Side-chain replacements in an antibody Fv against an HTH crp-type domain

The target was an HTH crp-type domain-containing protein from Gammaproteobacteria.

Target sequence: MIALLEDVTFSAIDTRLSKVLLAEESGIITLTHQELATKLGSAREVISRHLKRFEAYGWVSLNRGTVTLLDTEALGKIADKH

Starting Fv, with heavy (HC) and light (LC) chains each numbered sequentially: VH: EVQLVQSGAEVKKPGESLRISCKGSGYTFTYVLFSWVRQMPGKGLEWMGRIPLHNGLTNYSPSFQGHVTLSADKSISTAYLQWSSLKASDTAIYYCARTVYVDDIMQESWGQGTLVTVSS VL: DIQMTQSPSSLSASVGDRVTITCRASQSVEDDLNWYQQKPGKAPKLLIYATDILQSGVPSRFSGRLSGTDFTLTISSLQPEDFATYYCQQDYGPTRTFGQGTKVEIK

Predicted complex (target, then binder):
């Protein structure tokens, strides 16, 4: 039978990142990964990995110097899971 | 550790439609990214596009935008690559890849490839 | 529209040699650069992602780095099973681009 490998345990960083992203009402965040890391008290590499995961999920689009929100409903669910 | 099984080789004529598939076996992940890669005979790898299984919001390489359609069926963990009208230049091997993140660690699996031959 | 240029296009080396393959992006991709190995008749295999992170099961003789504008893949001591074609790939932003590949032949 199918073994459900649940990869859904979202960390406190996921929640906080989602909240920071959703705070931008335009849905376009013009902060670098380093600037986001500074806001979140984290390392750039950590934030970049979390953003790459959000991109793989289809929740954001990553370009140089910007994060564009694609699925604010999904991000909102993560932001509310605290 | 997930095996990706792609549909079998195809022989088609220009102008015909085609859909090929890529299925993950065994495990079901909620958040999975499928990617498609073309390799023309004797040539390198060309990234075609990607589709997140969760919400289907695709991204295409500019070279393939409008030429192919990516889709997915979440209920059977299957991704599809489709042409509405094949060209002879579509003759190639088409690979699918599946990307998951376990915590922050990227893990990627590849299918065996599907040979598509388009000839007059 | 990020172009990836690999060099050399091919090389021949002996078992035990140190081999270096270079990849340059047409614009900054930060550290979002992956390396793949493909053996004849097989699907590609991810070796390294994010410039220098080895995939599980990849031998430690493989390493990646960014120096200036050049990403490099290094094989510190070439083994017979390392005969393959190697591709870099940028994955910065919504699209990905492969380099044209480097064929490594063992003398």
């Amino acid at each position: 039978m199918i073994a459900l490998l649940e990869d859904v345990t979202f960390s406190a960083i996921d929640t906080r990142l989602s909240k920071v992203l959703l705070a931008e009402e335009s849905g376009i965040i013009t902060l670098t990964h380093q600037e986001l890391a500074t806001k979140l008290g984290s390392a750039r590499e950590v934030i970049s990995r979390h953003l790459k995961r959000f991109e793989a999920y289809g929740w954001v689009s990553l370009n140089r110097g910007t994060v564009t929100l694609l699925d604010t409903e999904a991000l909102g669910k993560i932001a509310d899971k605290h | 550790e997930v095996q990706l099984v792609q549909s079998g080789a195809e022989v088609k004529k220009p102008g015909e439609s085609l859909r090929i598939s890529c299925k993950g076996s065994g495990y079901t992940f909620t958040y999975v990214l499928f990617s498609w890669v073309r390799q023309m005979p004797g040539k390198g790898l060309e990234w075609m596009g990607r589709i997140p299984l969760h919400n289907g919001l695709t991204n295409y390489s500019p070279s393939f935008q409008g030429h192919v359609t990516l889709s997915a069926d979440k209920s059977i963990s299957t991704a599809y690559l489709q042409w509405s009208s094949l060209k002879a230049s579509d003759t190639a091997i088409y690979y699918c890849a599946r990307t998951v993140y376990v915590d922050d660690i990227m893990q990627e699996s590849w299918g065996q490839g599907t040979l598509v031959t388009v000839s007059s | 529209d990020i172009q990836m240029t690999q060099s050399p296009s091919s090389l021949s080396a002996s078992v035990g040699d140190r081999v270096t393959i270079t990849c340059r992006a047409s614009q900054s991709v930060e550290d979002d650069l992956n390396w793949y190995q493909q053996k004849p008749g097989k699907a590609p295999k991810l070796l390294i992602y994010a410039t220098d992170i080895l995939q599980s099961g990849v031998p430690s003789r493989f390493s990646g780095r960014l120096s200036g504008t050049d990403f490099t893949l290094t094989i510190s001591s070439l083994q017979p099973e390392d005969f393959a074609t190697y591709y870099c790939q940028q994955d910065y932003g919504p699209t990905r681009t492969f380099g044209q590949g480097t064929k490594v032949e063992i003398k």

Every structure and outcome here came from computer prediction, and nothing was measured at the bench.

The first variant had tryptophan in place of HC Tyr27, which lay against target Leu5, and glutamate in place of HC Tyr101, a CDR-H3 residue resting on the target's helical Lys52, Arg53 and Ala56. Predicted affinity was about the same, so the start remained the running best. The pose shifted, the tryptophan found no steady partner, and the glutamate formed a salt bridge with Arg53, perhaps offsetting the one HC Arg50 lost with target Glu55.

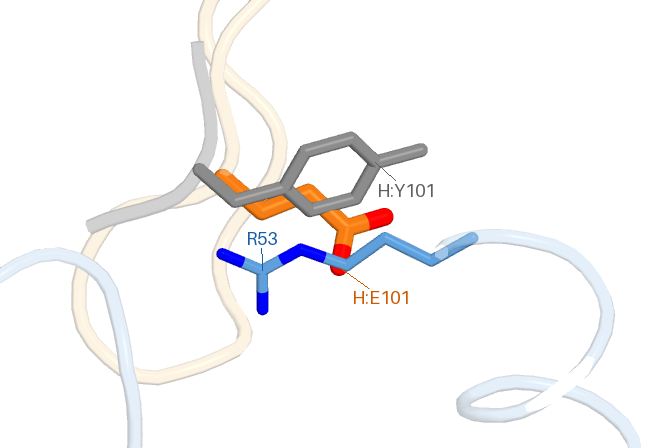
Glutamate (orange) in place of HC Tyr101 (gray) beside target Arg53 (blue), with the old binder laid onto the new pose. Throughout, dashed lines are the polar contacts of just the one model drawn; the text counts only contacts that most of the models share.

Next came glutamine in place of HC Thr30, which hydrogen-bonded to target Glu6, and tyrosine in place of LC Ser28, which grazed target Arg64. Predicted binding hardly moved, and neither was kept. The glutamine only brushed target Leu5 and the tyrosine made no lasting contact, suggesting that the Glu6 bond was dispensable here.

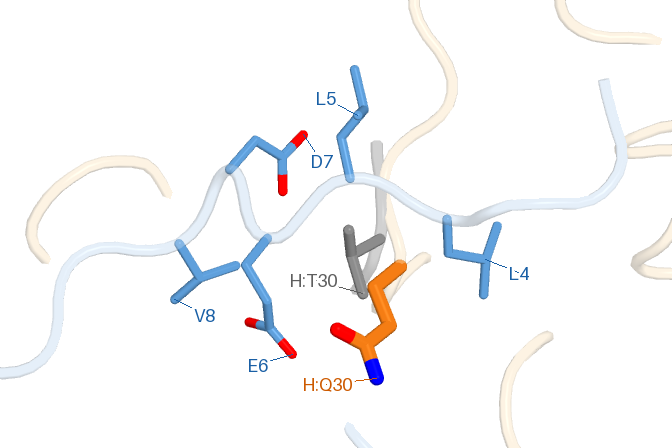
Glutamine in place of HC Thr30, with target residues Leu4 through Val8.

Another variant put methionine in place of HC Leu33, which sat on target Ala56, and isoleucine in place of HC Tyr101, over target Lys52, Arg53 and Ala56. It was predicted to bind more weakly. No reliable pose emerged, so neither replacement could be singled out.

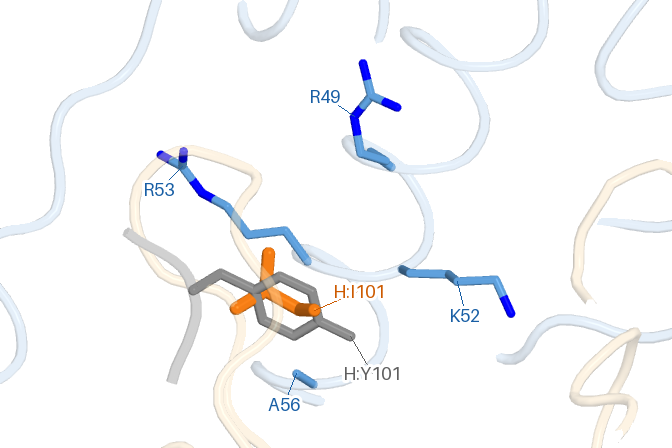
Isoleucine in place of HC Tyr101, with target Arg49, Lys52, Arg53 and Ala56.

The same positions, with those same original contacts, then received tryptophan in place of HC Leu33 and aspartate in place of HC Tyr101. Predicted affinity stayed level with the running best, which stood. In a shifted pose, the tryptophan covered target Ala56 and Tyr57, while the aspartate lay against Arg53 and made a backbone hydrogen bond with Tyr57. An acid again seemed tolerable near that arginine.

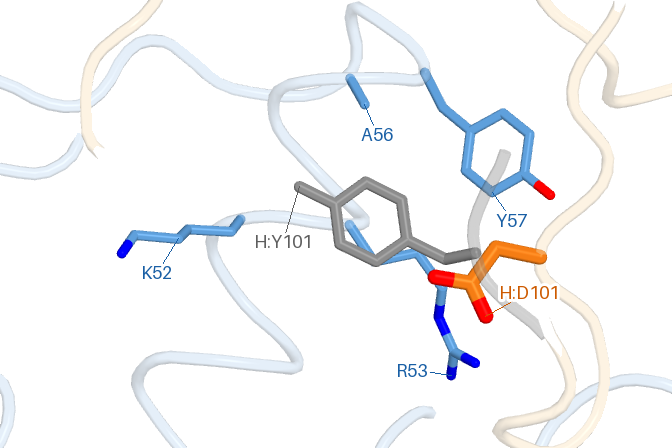
Aspartate in place of HC Tyr101, with target Lys52, Arg53, Ala56 and Tyr57.

Then came glutamate in place of HC Asn55, arginine in place of HC Tyr101, and serine in place of LC Asp91. The asparagine had hydrogen-bonded to the backbone of target Gly58, the tyrosine had covered the Arg53 patch, and the aspartate had salt-bridged target Lys52. Predicted affinity was much lower, with no dependable pose. Adding positive charge and removing negative charge beside a basic helix may have contributed.

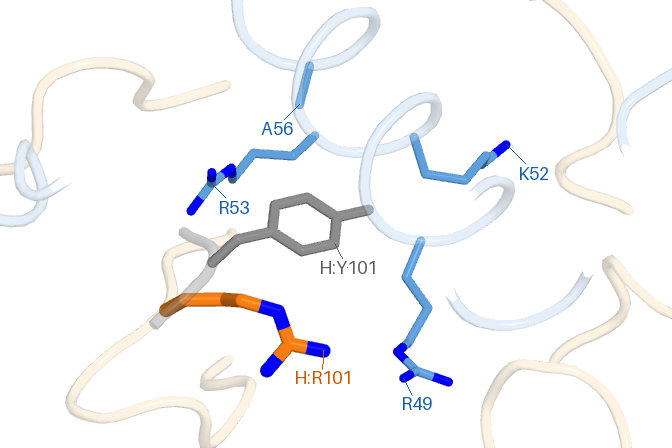
Arginine in place of HC Tyr101, laid onto the earlier pose, with target Arg49, Lys52, Arg53 and Ala56.

In CDR-L3, tyrosine went in place of LC Asp91, the partner of target Lys52, and phenylalanine in place of LC Tyr92, which leaned on target Arg64. This variant was predicted to bind more weakly and could not be placed with confidence. A neutral ring cannot keep the aspartate's salt bridge, which is one possible cause.

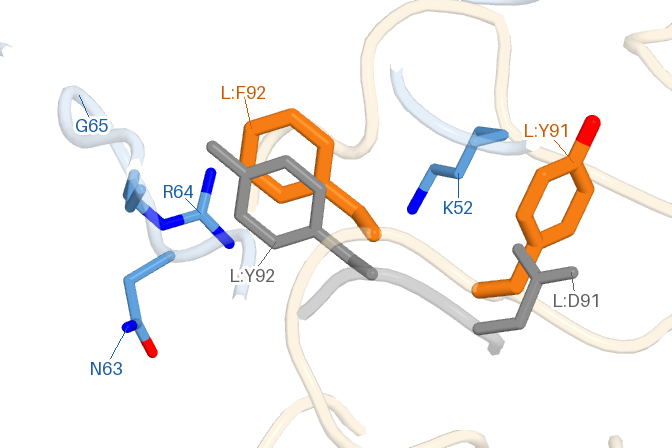
Tyrosine in place of LC Asp91 and phenylalanine in place of LC Tyr92, with target Lys52, Asn63, Arg64 and Gly65.

The next variant carried isoleucine in place of HC Leu33, on target Ala56, and glycine in place of LC Pro94, which skimmed target Glu55 and Ser61 through Asn63. It was predicted to bind more tightly and became the running best. The isoleucine reached both Ala56 and Tyr57, and the glycine made a backbone hydrogen bond to Glu55, although HC Arg50 lost its salt bridge there. Broader nonpolar packing or a more pliable CDR-L3 could have been responsible.

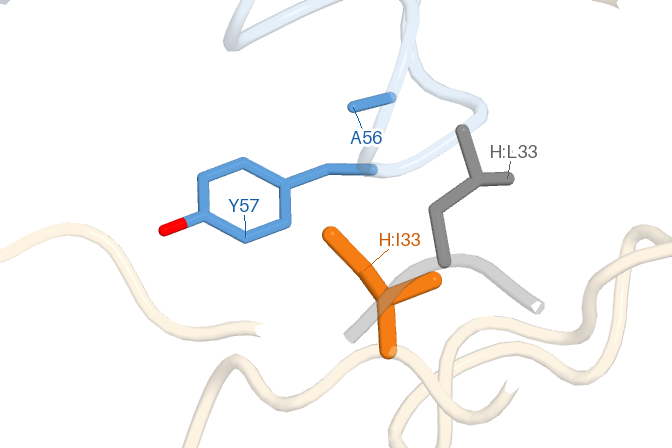
Isoleucine in place of HC Leu33, with target Ala56 and Tyr57.

On that design, phenylalanine went in place of HC Tyr31, which nestled against target Phe10, Tyr57 and Trp59, and in place of LC Asp32, which salt-bridged target Lys52. Predicted affinity rose, and both were carried forward in a new running best. HC Phe31 kept its aromatic neighbors and added target Ala74, while LC Phe32 lay along target Arg49 and Lys52. Plausibly, the aromatic cluster suited a ring without a hydroxyl, and the long basic side chains offered another surface for packing.

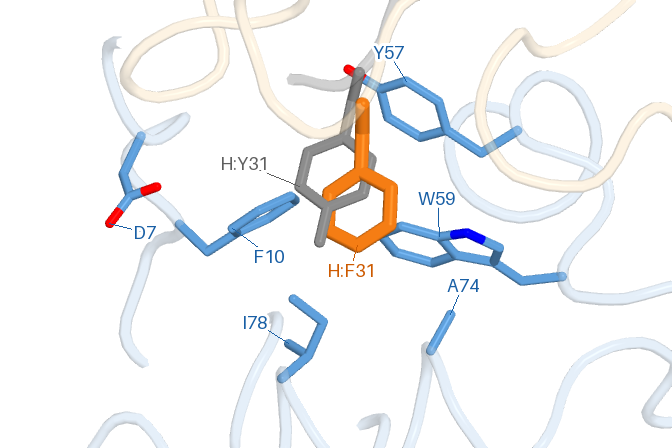
Phenylalanine in place of HC Tyr31, with target Asp7, Phe10, Tyr57, Trp59, Ala74 and Ile78.

Valine in place of HC Ile33 came with isoleucine in place of HC Leu57 and threonine in place of LC Gly94. The first had packed against target Ala56 and Tyr57, while the others lightly touched target Gly58 and Leu70, and Lys52 and Glu55, respectively. Predicted affinity fell. The valine kept its partners and the threonine made a backbone hydrogen bond to Glu55, but HC Ile57 had no steady contact. The pose also moved, costing HC Phe31 its contact with target Ala74 and HC Asn55 its bond to Gly58, which may explain the decline.

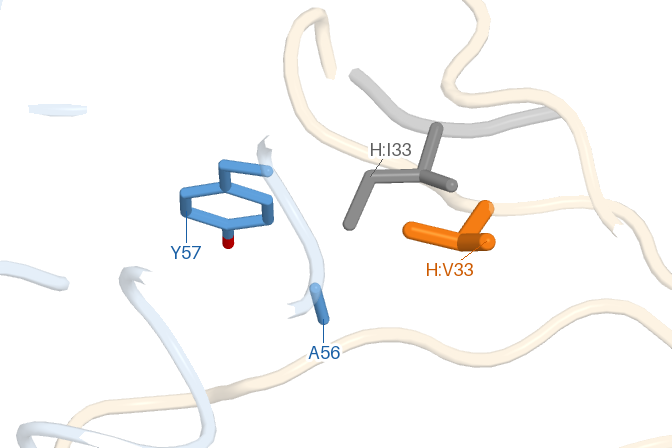
Valine in place of HC Ile33, with target Ala56 and Tyr57.

Another variant combined tryptophan in place of HC Tyr27, leucine in place of HC Phe29, and alanine in place of LC Tyr92. The CDR-H1 rings had rested on target Leu4 and Glu6, respectively, and the LC tyrosine had a backbone hydrogen bond with target Lys52. Tighter binding was predicted, making this the running best. The leucine settled on target Leu5, the alanine kept the backbone bond, and the tryptophan had no steady contact. Leucine against leucine is a reasonable match, but the contacts explained little of the gain.

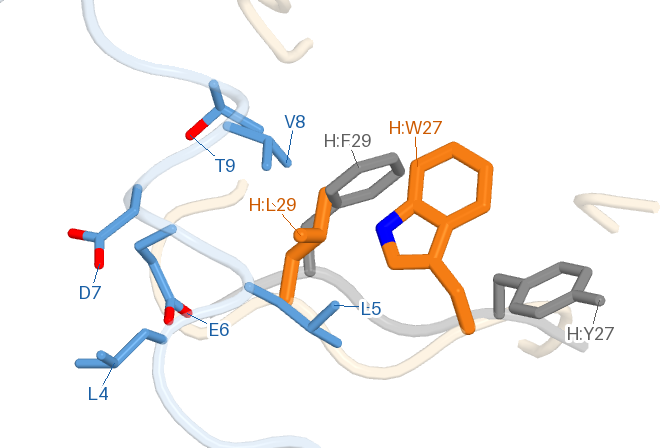
Leucine in place of HC Phe29 and tryptophan in place of HC Tyr27, with target residues Leu4 through Thr9.

Next were glycine in place of HC Thr30, serine in place of HC His54, and proline in place of HC Asp103. The threonine had hydrogen-bonded to target Glu6, the histidine had brushed target Asp71 and Lys77, and the aspartate had paired backbone to backbone with target Thr9. Predicted affinity dropped sharply, leaving no trustworthy pose. Proline lacks an amide hydrogen and restricts the backbone, so it may have disrupted that pairing.

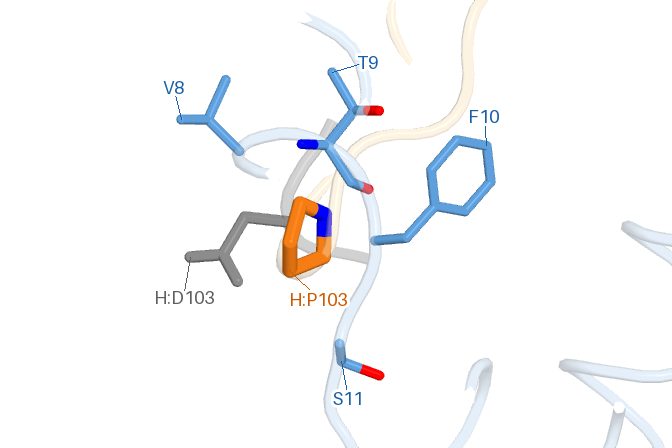
Proline in place of HC Asp103, laid onto the earlier pose, with target Val8, Thr9, Phe10 and Ser11.

Phenylalanine in place of HC Tyr101 was tried with tyrosine in place of LC Phe32 and arginine in place of LC Gly94. The old residues had, in turn, covered target Arg53 and Tyr57, covered Ser48, Arg49 and Lys52, and grazed Lys52 and Glu55. Predicted affinity was essentially unchanged, and the running best stood. HC Phe101 preserved the tyrosine's contacts, suggesting the hydroxyl was unnecessary. LC Tyr32 retained only Lys52, while the arginine salt-bridged Glu55 and hydrogen-bonded to target Ser61 and the Leu62 backbone, so gains and losses may have canceled.

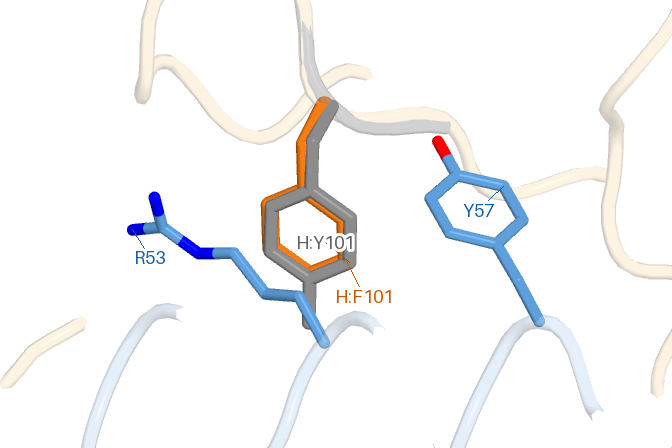
Phenylalanine in place of HC Tyr101, with target Arg53 and Tyr57.

CDR-H3 then received lysine in place of HC Tyr101, leucine in place of HC Val102, and lysine in place of HC Asp104. The tyrosine had covered target Arg53 and Tyr57, the valine had skimmed target Thr9, and the aspartate had salt-bridged Arg53 while lying near target Asp14. The variant was predicted to bind far more weakly, and its pose was uncertain. Repulsion between the lysines and Arg53 was a likely contributor.

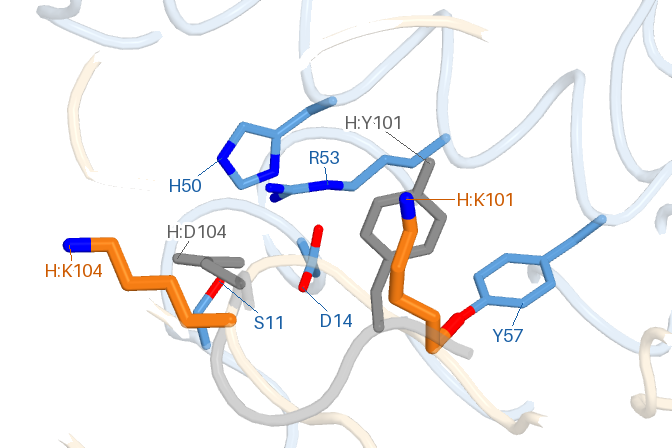
Lysines in place of HC Tyr101 and HC Asp104, with target Ser11, Asp14, His50, Arg53 and Tyr57.

Isoleucine in place of HC Arg50, which lay on target Ala56, was paired with serine in place of LC Ala50, which just reached target Arg49. Predicted affinity was far lower. The isoleucine only grazed Ala56 and the serine had no stable partner. HC Asp104 also stopped packing against target Arg53, and LC Ala92 lost its bond to Lys52. The long arginine may have supported neighboring loops, though these changes hardly accounted for so large a drop.

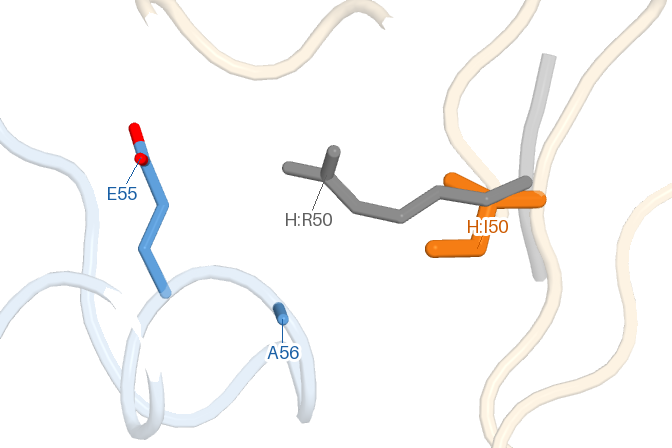
Isoleucine in place of HC Arg50, with target Glu55 and Ala56.

One variant restored starting residues: tyrosine in place of HC Phe31, leucine in place of HC Ile33, and tyrosine in place of LC Ala92. The outgoing residues had contacted, respectively, the target's aromatic cluster with Glu6 and Ala74, its Ala56 and Tyr57, and its Lys52. Weaker binding was predicted. The leucine and the LC tyrosine kept those contacts, but HC Tyr31 traded Glu6 and Ala74 for Thr9. HC Tyr101 also left target Tyr57, and HC Asn55 lost a hydrogen bond to Asp71, hinting at a looser fit around the cluster.

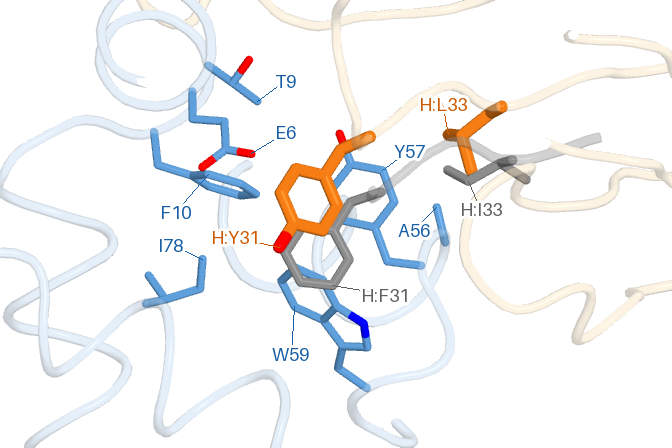
Tyrosine in place of HC Phe31 and leucine in place of HC Ile33, with target Glu6, Thr9, Phe10, Ala56, Tyr57, Trp59 and Ile78.

Tyrosine in place of HC Asn55 came with glutamine in place of HC Leu57 and glutamate in place of LC Asp91. The asparagine had hydrogen-bonded to target Asp71 and the backbone of Tyr57 and Gly58, the leucine had rested on target Leu70, and the aspartate had lightly touched Lys52. Predicted affinity fell steeply, and no convincing pose was found. A bulky ring probably could not reproduce the small amide's bonds, though the other replacements may have mattered too.

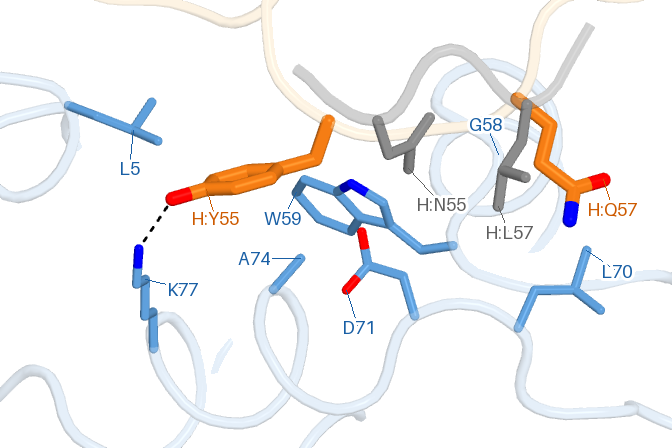
Tyrosine in place of HC Asn55 and glutamine in place of HC Leu57, with target Leu5, Gly58, Trp59, Leu70, Asp71, Ala74 and Lys77.

Tyrosine then went in place of HC Phe31, in the target's aromatic cluster, and in place of HC Pro52, which sat on target Tyr57. This variant was predicted to bind much more weakly. In a shifted pose, HC Tyr31 hydrogen-bonded to target Trp59 but lost Phe10 and Ala74, while HC Tyr52 spread over Ala56 through Gly58 and bonded to the Glu55 backbone. HC Ile33 lost Tyr57, so the added bulk may have pushed the binder out of position.

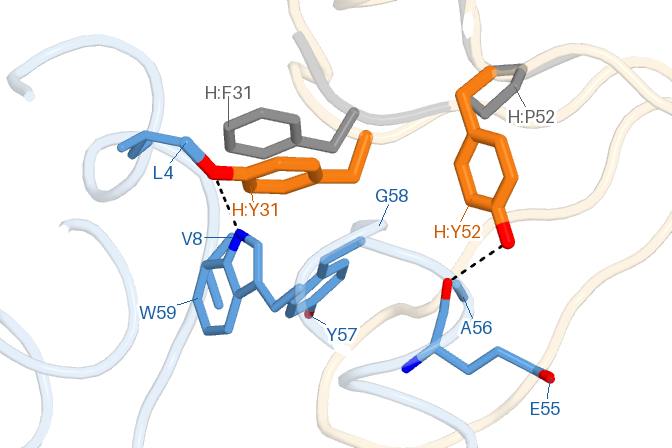
Tyrosines in place of HC Phe31 and HC Pro52, with target Leu4, Val8 and Glu55 through Trp59, and the old binder laid onto the new pose.

The overall best therefore carried HC Trp27, Leu29, Phe31 and Ile33, with LC Phe32, Ala92 and Gly94. It had a confidently modelled interface and was predicted to bind far more tightly than the start.

Final sequence: VH: EVQLVQSGAEVKKPGESLRISCKGSGWTLTFVIFSWVRQMPGKGLEWMGRIPLHNGLTNYSPSFQGHVTLSADKSISTAYLQWSSLKASDTAIYYCARTVYVDDIMQESWGQGTLVTVSS VL: DIQMTQSPSSLSASVGDRVTITCRASQSVEDFLNWYQQKPGKAPKLLIYATDILQSGVPSRFSGRLSGTDFTLTISSLQPEDFATYYCQQDAGGTRTFGQGTKVEIK

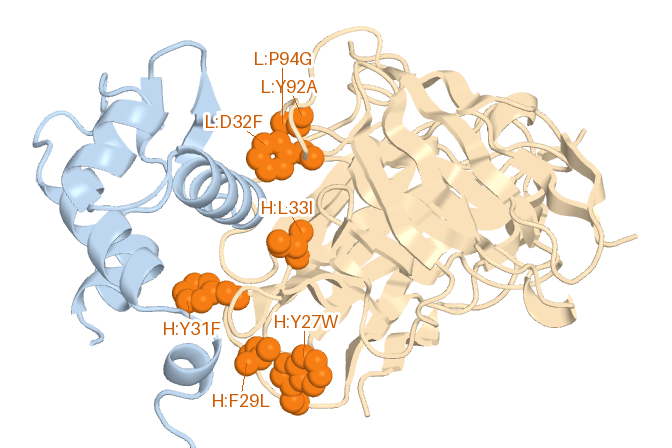
The final complex, with the target pale blue, the binder pale orange, and side chains that differ from the start as orange spheres.

Because replacements came in groups, the lessons rest on patterns across variants. The predictions favored nonpolar cover for the target's Phe10, Ala56, Tyr57, Trp59 and Ala74, supplied by phenylalanine at HC 31 and isoleucine at HC 33. Beside these, the favored design kept a compact proline at HC 52, a long arginine at HC 50, an asparagine at HC 55 for the target's Gly58 backbone and Asp71, and leucines at HC 29 and HC 57 for target Leu5 and Leu70.

Along the target's basic helix, the predictions favored rings and acids: an aromatic at HC 101 and aspartate at HC 104 for Arg53, phenylalanine at LC 32 over Arg49 and Lys52, and LC Glu30 and Asp31 for Arg44 and Arg49. Small residues sufficed at LC 92 and LC 94. The combinations they disfavored included positive charge near target Arg53, proline at HC 103, bulky rings at HC 52 or HC 55, a shorter side chain at HC 50, and replacement of LC Asp91.